Designing a helical minibinder against ribonuclease VapC

The chemical problem on this face of ribonuclease VapC, from an Anaerolineae bacterium, is to cover a mixed surface. Aromatic and aliphatic side chains lie among small hydroxyls and basic residues, so a binder has to bury nonpolar area without stranding polar groups. All structures and binding changes here are computational predictions, unconfirmed by measurement.

Target sequence: MTVLVDTSLLLAYAFARDSNHTAASKAVRASSGDTRIVPAPVLTELFYMVMVRLNYERAIQVFASTRAAFEIAALTESDMVRMQAIMEQYRDARFDYTDTAIMAVSERLNVTKILTFDHRDFSIFRPRHCNFLELLP

Starting binder sequence: NNKRLEEEKMERLYKLAKKYDKKVANILKELHDAISEDNPQSHAISDYMLEGFRVAYFSKMSEKDKAFLREIMDDFDILDERISEYLKENQ

Folding the sequences together gives this model.
Amino acid sequence: MTVLVDTSLLLAYAFARDSNHTAASKAVRASSGDTRIVPAPVLTELFYMVMVRLNYERAIQVFASTRAAFEIAALTESDMVRMQAIMEQYRDARFDYTDTAIMAVSERLNVTKILTFDHRDFSIFRPRHCNFLELLP
Amino acid sequence: NNKRLEEEKMERLYKLAKKYDKKVANILKELHDAISEDNPQSHAISDYMLEGFRVAYFSKMSEKDKAFLREIMDDFDILDERISEYLKENQ
């Protein structure tokens, strides 16, 4: 099984005081047999937030462990073209850059499951490759 | 302190990590005294590091080492739930 993982999931996993921390830890355990894909913009946001909230050493440690535990997906030019089309089609939703990256990568890789706590934003999106993205937990 | 992993288990975890990845072993040793309900953020980072370690090395481990790592991961899950409950009660 292949899943995509967004920033909200990984931040909740990294921070004990996140209200979703235990749910994030359980989601990581439950996906242990899956291919778990993290688009590169997610890693950027994760590194920044760990650095700001904790320190640079912890950001390095989380970065290294994320690269070991997850498969990092670079954005292609076709992803960027699709992201812009999504931004233009869904102007009223005001999806951020990283959300559109996850949406584009899900279509390109034919992945239908997203590990995220930001269900509202992803539920608005109507993907081309399936009826709905399955949002977990 | 009853709110953390026993010292014996932490030493075994350190030795296991050292077999495969000295950097991970050093980080876990640094976090050793901090893995407890009294230091929830160090527990979270240790858990995150342990997941990277598991994915990188689990398939290369003996069955004995695999069984011990599973036991440690279960202990971390139990401690994580206790920490979460403590944090909610002591907002």

The 91-residue binder meets the target mainly through its helices 3 and 4. Each variant is built on, and compared with, the incumbent, meaning the best design so far. Substitutions always refer to the binder.

The predicted verdict on P40E+R54K+L87Q is greatly reduced binding. In helix 3, binder E40 gains a salt bridge to target R17, and K54 trades an arginine's proximity to the like-charged target R36 for a hydrogen bond to target S32. However, binder Q87 in helix 4 gives up leucine's packing against target R17, and the backbone hydrogen bond from binder G52 to target S65 disappears. The new polar contacts apparently fail to compensate, though no one substitution can be blamed.

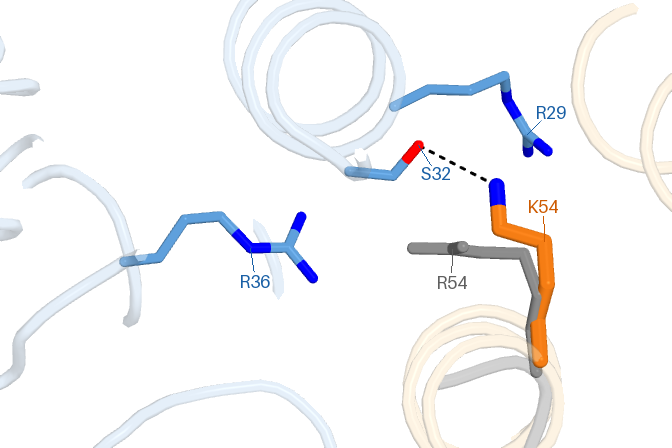
R54K near target R29, S32 and R36, with the old side chain gray, the new one orange and target residues blue. These views use one predicted model apiece and draw its polar contacts as dashes; only those that persist from model to model count as bonds in the text.

Were the binder to take on D33E, the predicted result would be an improvement in binding. Neither acid at this helix 2 position keeps a contact with the target. Elsewhere, binder L31 comes to rest against target R58, and binder P40 and L87 against target A16. Glutamate favors helices more than aspartate does, so the benefit may be indirect. D33E is carried forward.

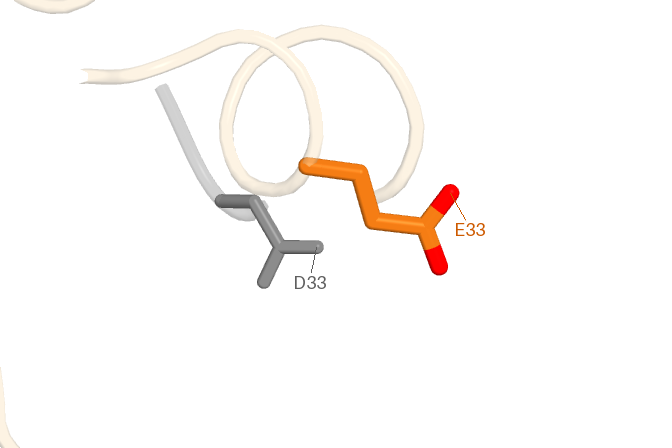
D33E, with no target residue near enough to draw.

If Q41D+G52D+V55L were made, binding would be expected to suffer badly, and no reliable complex emerges. All three sit in helix 3. In the incumbent, Q41 hydrogen-bonds to the backbone of target A14 and A16, G52 lies against target S65, and V55 covers target A68 and A69. Aspartate at 41 lacks the amide's donor group, while the other substitutions may crowd a close fit.

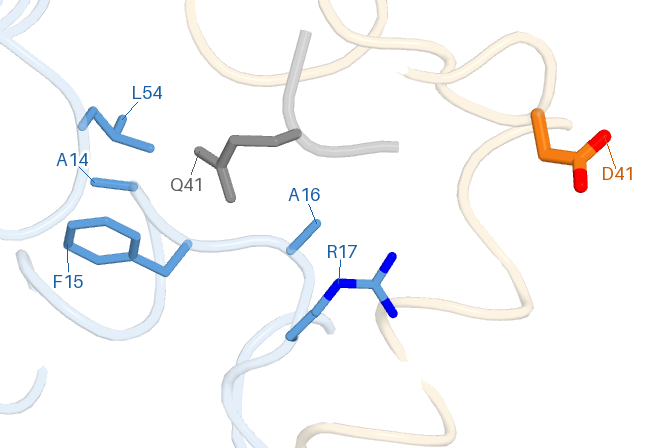
Q41D, laid onto the incumbent's pose, with target A14, F15, A16, R17 and L54.

Predicted binding strength for Q41E+E51D+D74K is far lower than for the incumbent. Binder E41 keeps the hydrogen bond to target A16 but loses that to target A14, along with packing on target F15. This would fit a carboxylate's inability to donate to a backbone carbonyl. Binder D51 pairs with target R29 as well as R36 but leaves target V28, and position 74 makes no lasting contact before or after. Their individual effects cannot be separated.

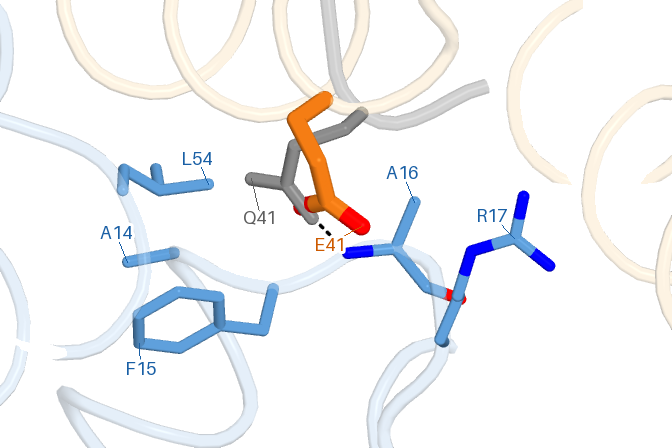
Q41E with target A14, F15, A16, R17 and L54.

The computed verdict on G52A is sharply reduced binding. The added methyl touches target S65, but the backbone hydrogen bonds to that serine from binder positions 48 and 52 both vanish. Helix 3 seems to approach so closely here that even alanine holds it off the surface.

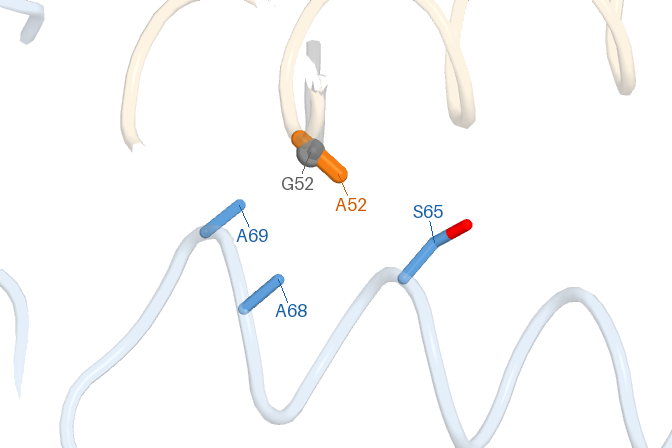
G52A with target S65, A68 and A69.

Were the binder to take on E89K, no real change in binding would be expected. Position 89, late in helix 4, stays clear of the target with either charge. Binder P40 loses its packing against target A16, at no evident cost, and the incumbent stays.

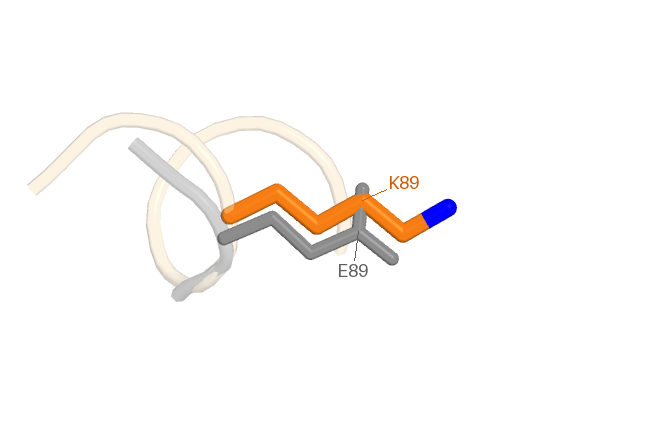
E89K, with no target residue in range.

If P40L were made, the model suggests that binding would be compromised. Binder P40 rests on target A16, whereas the larger leucine only grazes target A16 and R17, and binder L87 also loses touch with that alanine. Proline suits the first turn of a helix and may set how helix 3 meets this target loop.

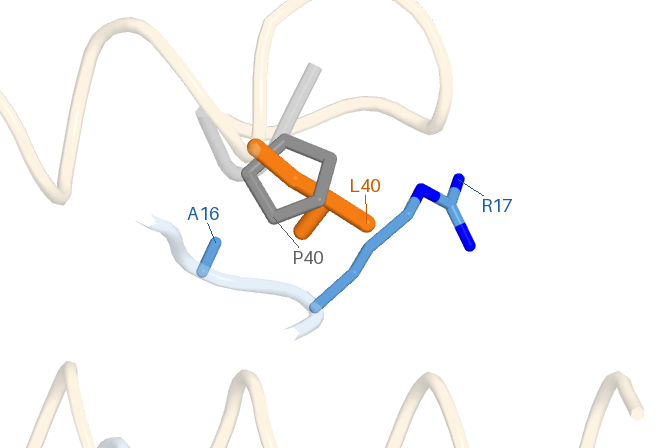
P40L beside target A16 and R17.

Modelled binding strength for M10F+H43F+D47S is higher than for the incumbent. Binder positions 10 and 43, in helices 1 and 3, have no persistent target contact before or after. Binder S47 keeps the backbone hydrogen bond to target Y13 but gives up aspartate's links to target S25 and R29. Binder D80 takes over the serine, releasing target T22, and binder D74 pairs with the arginine. This handover may help, as may the phenylalanines acting within the binder, but the credit cannot be divided. All three are carried forward.

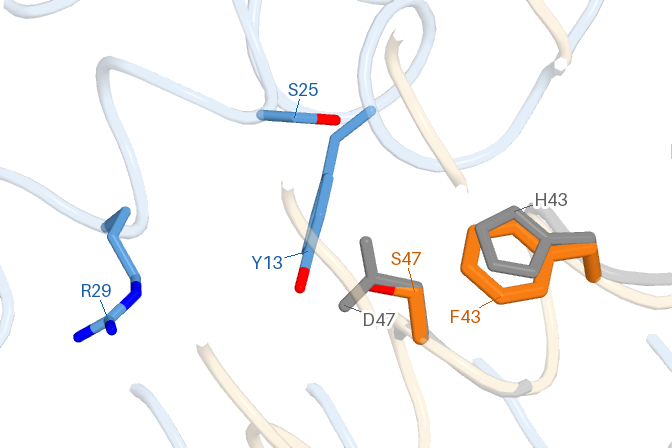
D47S and H43F, with target Y13, S25 and R29.

The predicted verdict on Y48V+D74S+S84A is severely reduced binding, with no dependable placement on the target. Binder Y48 normally fills a pocket lined by target Y13, A14, V62, S65 and T66, which valine is probably too short to do. The helix 4 substitutions also remove the groups that form a salt bridge with target R29 and a hydrogen bond with target T22.

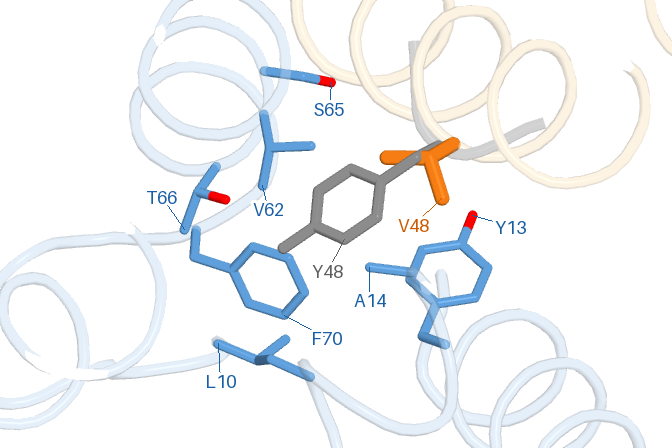
Y48V, laid onto the incumbent's pose, among target L10, Y13, A14, V62, S65, T66 and F70.

Were the binder to take on R54D+D77Y+D80L, the computed result would be a large loss of binding, with the docking left uncertain. An acid at binder position 54 might seem a good match for target R36. But binder D77 normally pairs with target R29, and D80 hydrogen-bonds to target H21 and S25. Putting bulky, uncharged groups against that polar patch is a plausible cause.

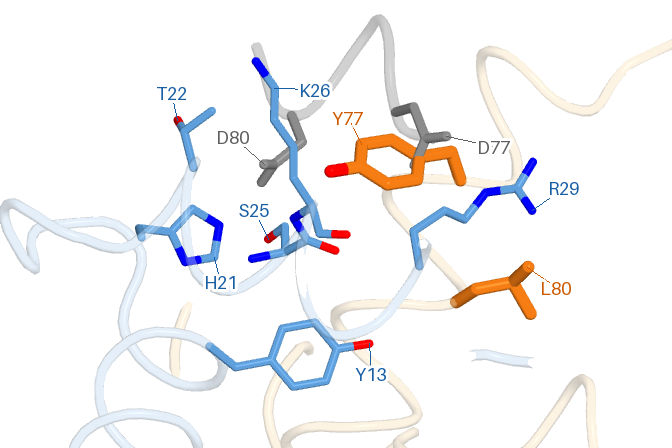
D77Y and D80L, laid onto the incumbent's pose, with target H21, T22, S25, K26 and R29.

If E89K were made on the present incumbent, predicted binding would again be essentially untouched. The lysine still finds no target partner, and binder R54 slips off target S32 without apparent consequence. The substitution is not kept here.

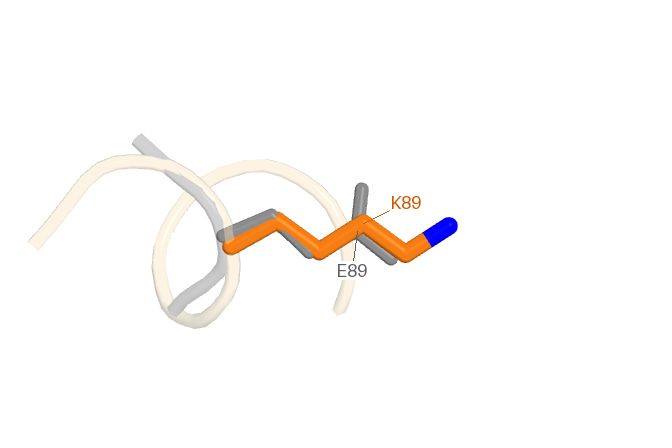
E89K, again with no target residue nearby.

Predicted binding strength for Y48F is about level with the incumbent. Phenylalanine retains the pocket contacts and adds target F70, while the hydrogen bonds to target T66 and S65 drop away. The ring therefore seems to matter more than the hydroxyl. Tyrosine stays.

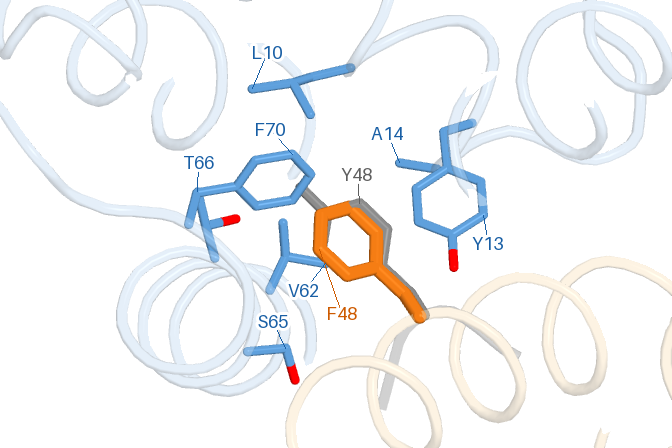
Y48F among target L10, Y13, A14, V62, S65, T66 and F70.

The modelled verdict on S47G+V55N+D77S is reduced binding. Binder G47 preserves the backbone bond to target Y13, though glycine may loosen the helix. Binder N55 swaps packing on target A68 for a hydrogen bond to its backbone, and binder S77 holds target R29 by a hydrogen bond in place of a salt bridge. Any of these could contribute.

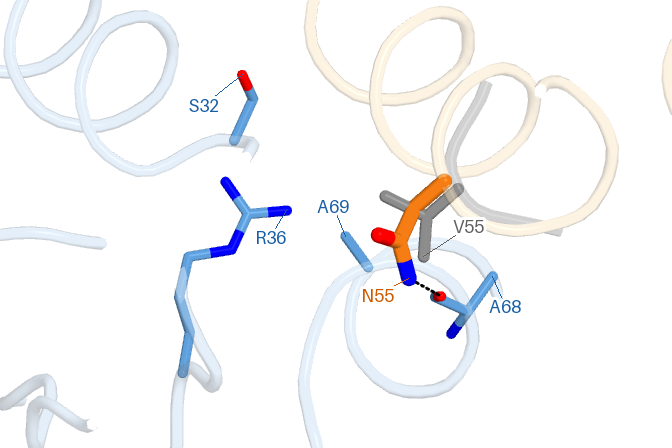
V55N with target S32, R36, A68 and A69.

Were the binder to take on D77P, a steep loss of binding would be predicted, and no convincing complex forms. Proline removes the carboxylate that pairs with target R29. It also lacks the backbone NH needed within helix 4, so distortion may matter as much as the lost charge.

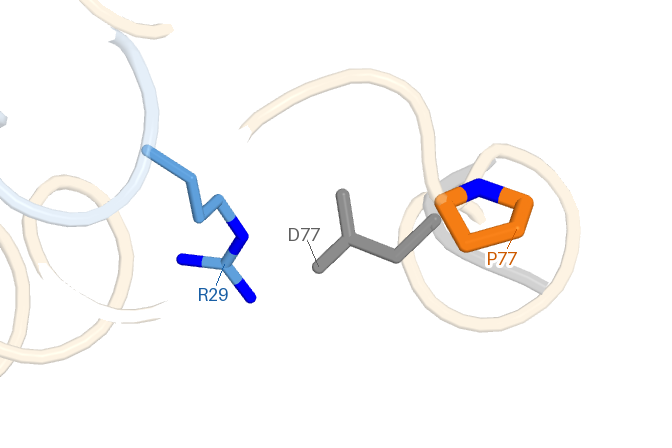
D77P, laid onto the incumbent's pose, beside target R29.

If Q41L+I45L+Y48F were made, binding would be expected to fall drastically, with no trustworthy binding mode. Y48F is tolerated alone, and I45L is a conservative exchange against target L54 and R58. Suspicion falls on Q41L, whose side chain cannot hydrogen-bond to the backbone of target A14 and A16, although this variant does not isolate it.

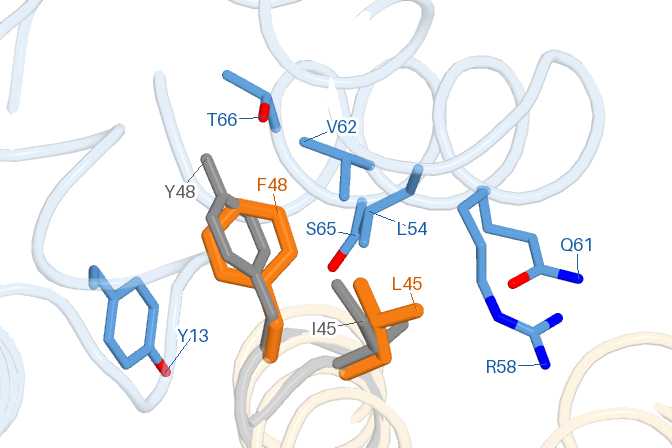
Y48F and I45L, laid onto the incumbent's pose, with target Y13, L54, R58, V62, S65 and T66.

Computed binding strength for P40L+Y48L+E51I is much lower than for the incumbent, and the binder's position is unresolved. P40L is already unfavorable alone in an earlier background. Leucine at 48 removes the aromatic ring from the pocket, and isoleucine at 51 cannot replace the salt bridge to target R36. The penalties may accumulate.

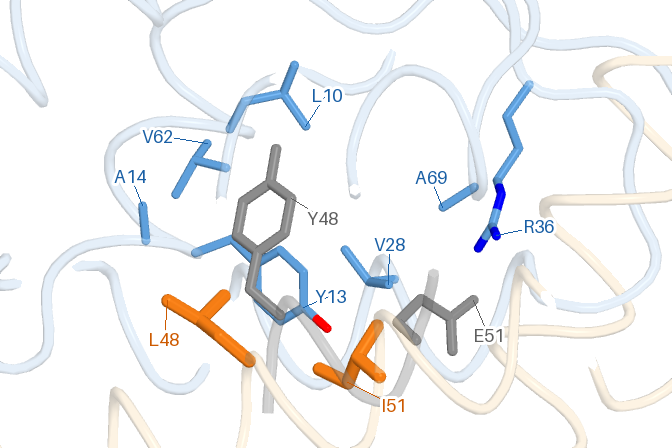
Y48L and E51I, laid onto the incumbent's pose, with target Y13, A14, V28, R36 and V62.

The predicted verdict on K3L+I45L+E89K is improved binding. Binder position 3, in the N-terminal loop, and position 89 remain away from the target. Binder L45 covers target L54 and R58 as isoleucine does, and binder M49 gains contact with target S65. Leucine may seat helix 3 better, and E89K alone appears neutral, but a contribution from K3L cannot be excluded. All three are carried forward.

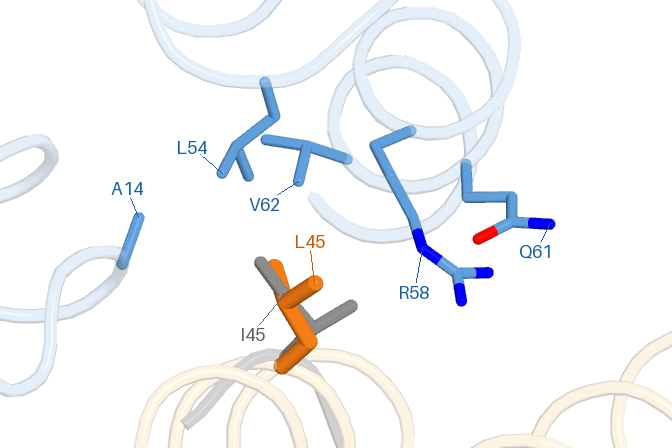
I45L with target A14, L54, R58, Q61 and V62.

Were the binder to take on E81D, the predicted result would be little or no change in binding. The shorter acid still forms helix 4's salt bridge to target K26, perhaps because the flexible lysine adapts to either length. Glutamate stays.

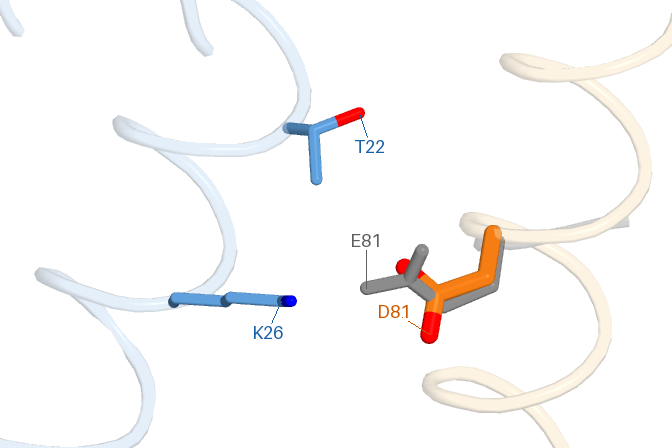
E81D with target T22 and K26.

If A44S were made, modelled binding would remain much the same. Serine keeps alanine's packing against target A16 and adds hydrogen bonds to the backbone of target A14 and A16. These may only repay the cost of taking the hydroxyl out of water. Alanine stays.

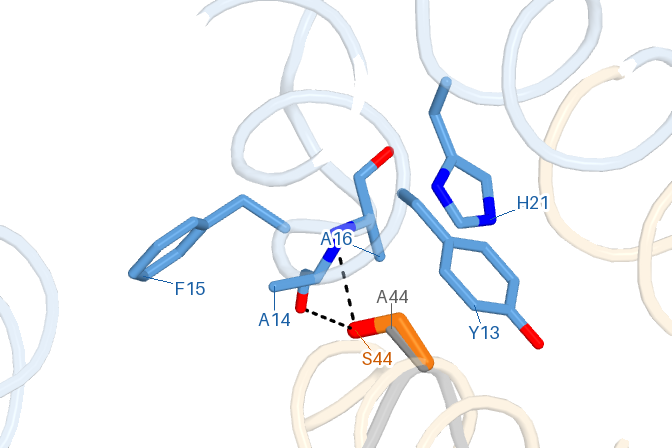
A44S with target Y13, A14, F15, A16 and H21.

The best design overall carries K3L+M10F+D33E+H43F+I45L+D47S+E89K. It is predicted to bind far better than the starting design, with a confidently modelled interface.

Final binder sequence: NNLRLEEEKFERLYKLAKKYDKKVANILKELHEAISEDNPQSFALSSYMLEGFRVAYFSKMSEKDKAFLREIMDDFDILDERISEYLKKNQ

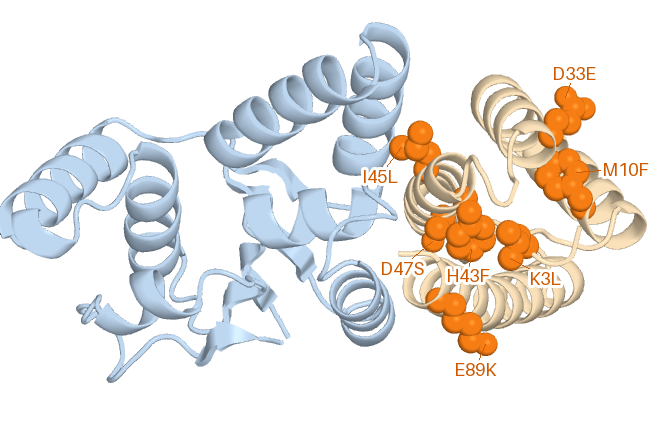
The whole final complex, with the target pale blue, the binder pale orange and side chains that differ from the start as orange spheres.

The predictions favor a binder whose helix 3 lies close against the target. Position 48 wants an aromatic ring, tyrosine or phenylalanine, in the pocket around target Y13 and V62, and position 52 wants glycine against target S65. Proline is preferred at 40, and alanine or serine fits at 44. On the less direct evidence of combined substitutions, the predictions also favor glutamine at 41 for the target loop backbone, leucine at 45, serine at 47, glutamate at 51 facing target R36, and valine at 55 over target A68 and A69.

Along helix 4, the favored side chains are polar: acids at 74 and 77 for target R29, aspartate at 80 for target H21 and S25, either acid at 81 for target K26, and serine at 84 for target T22. The changes to avoid are any side chain at 52, proline at 77, and probably aliphatic replacements at 48, loss of the amide at 41 or bulky groups on the polar patch. Extra hydrogen bonds and salt bridges do not by themselves improve predicted binding, while a position away from the interface, such as 33, can.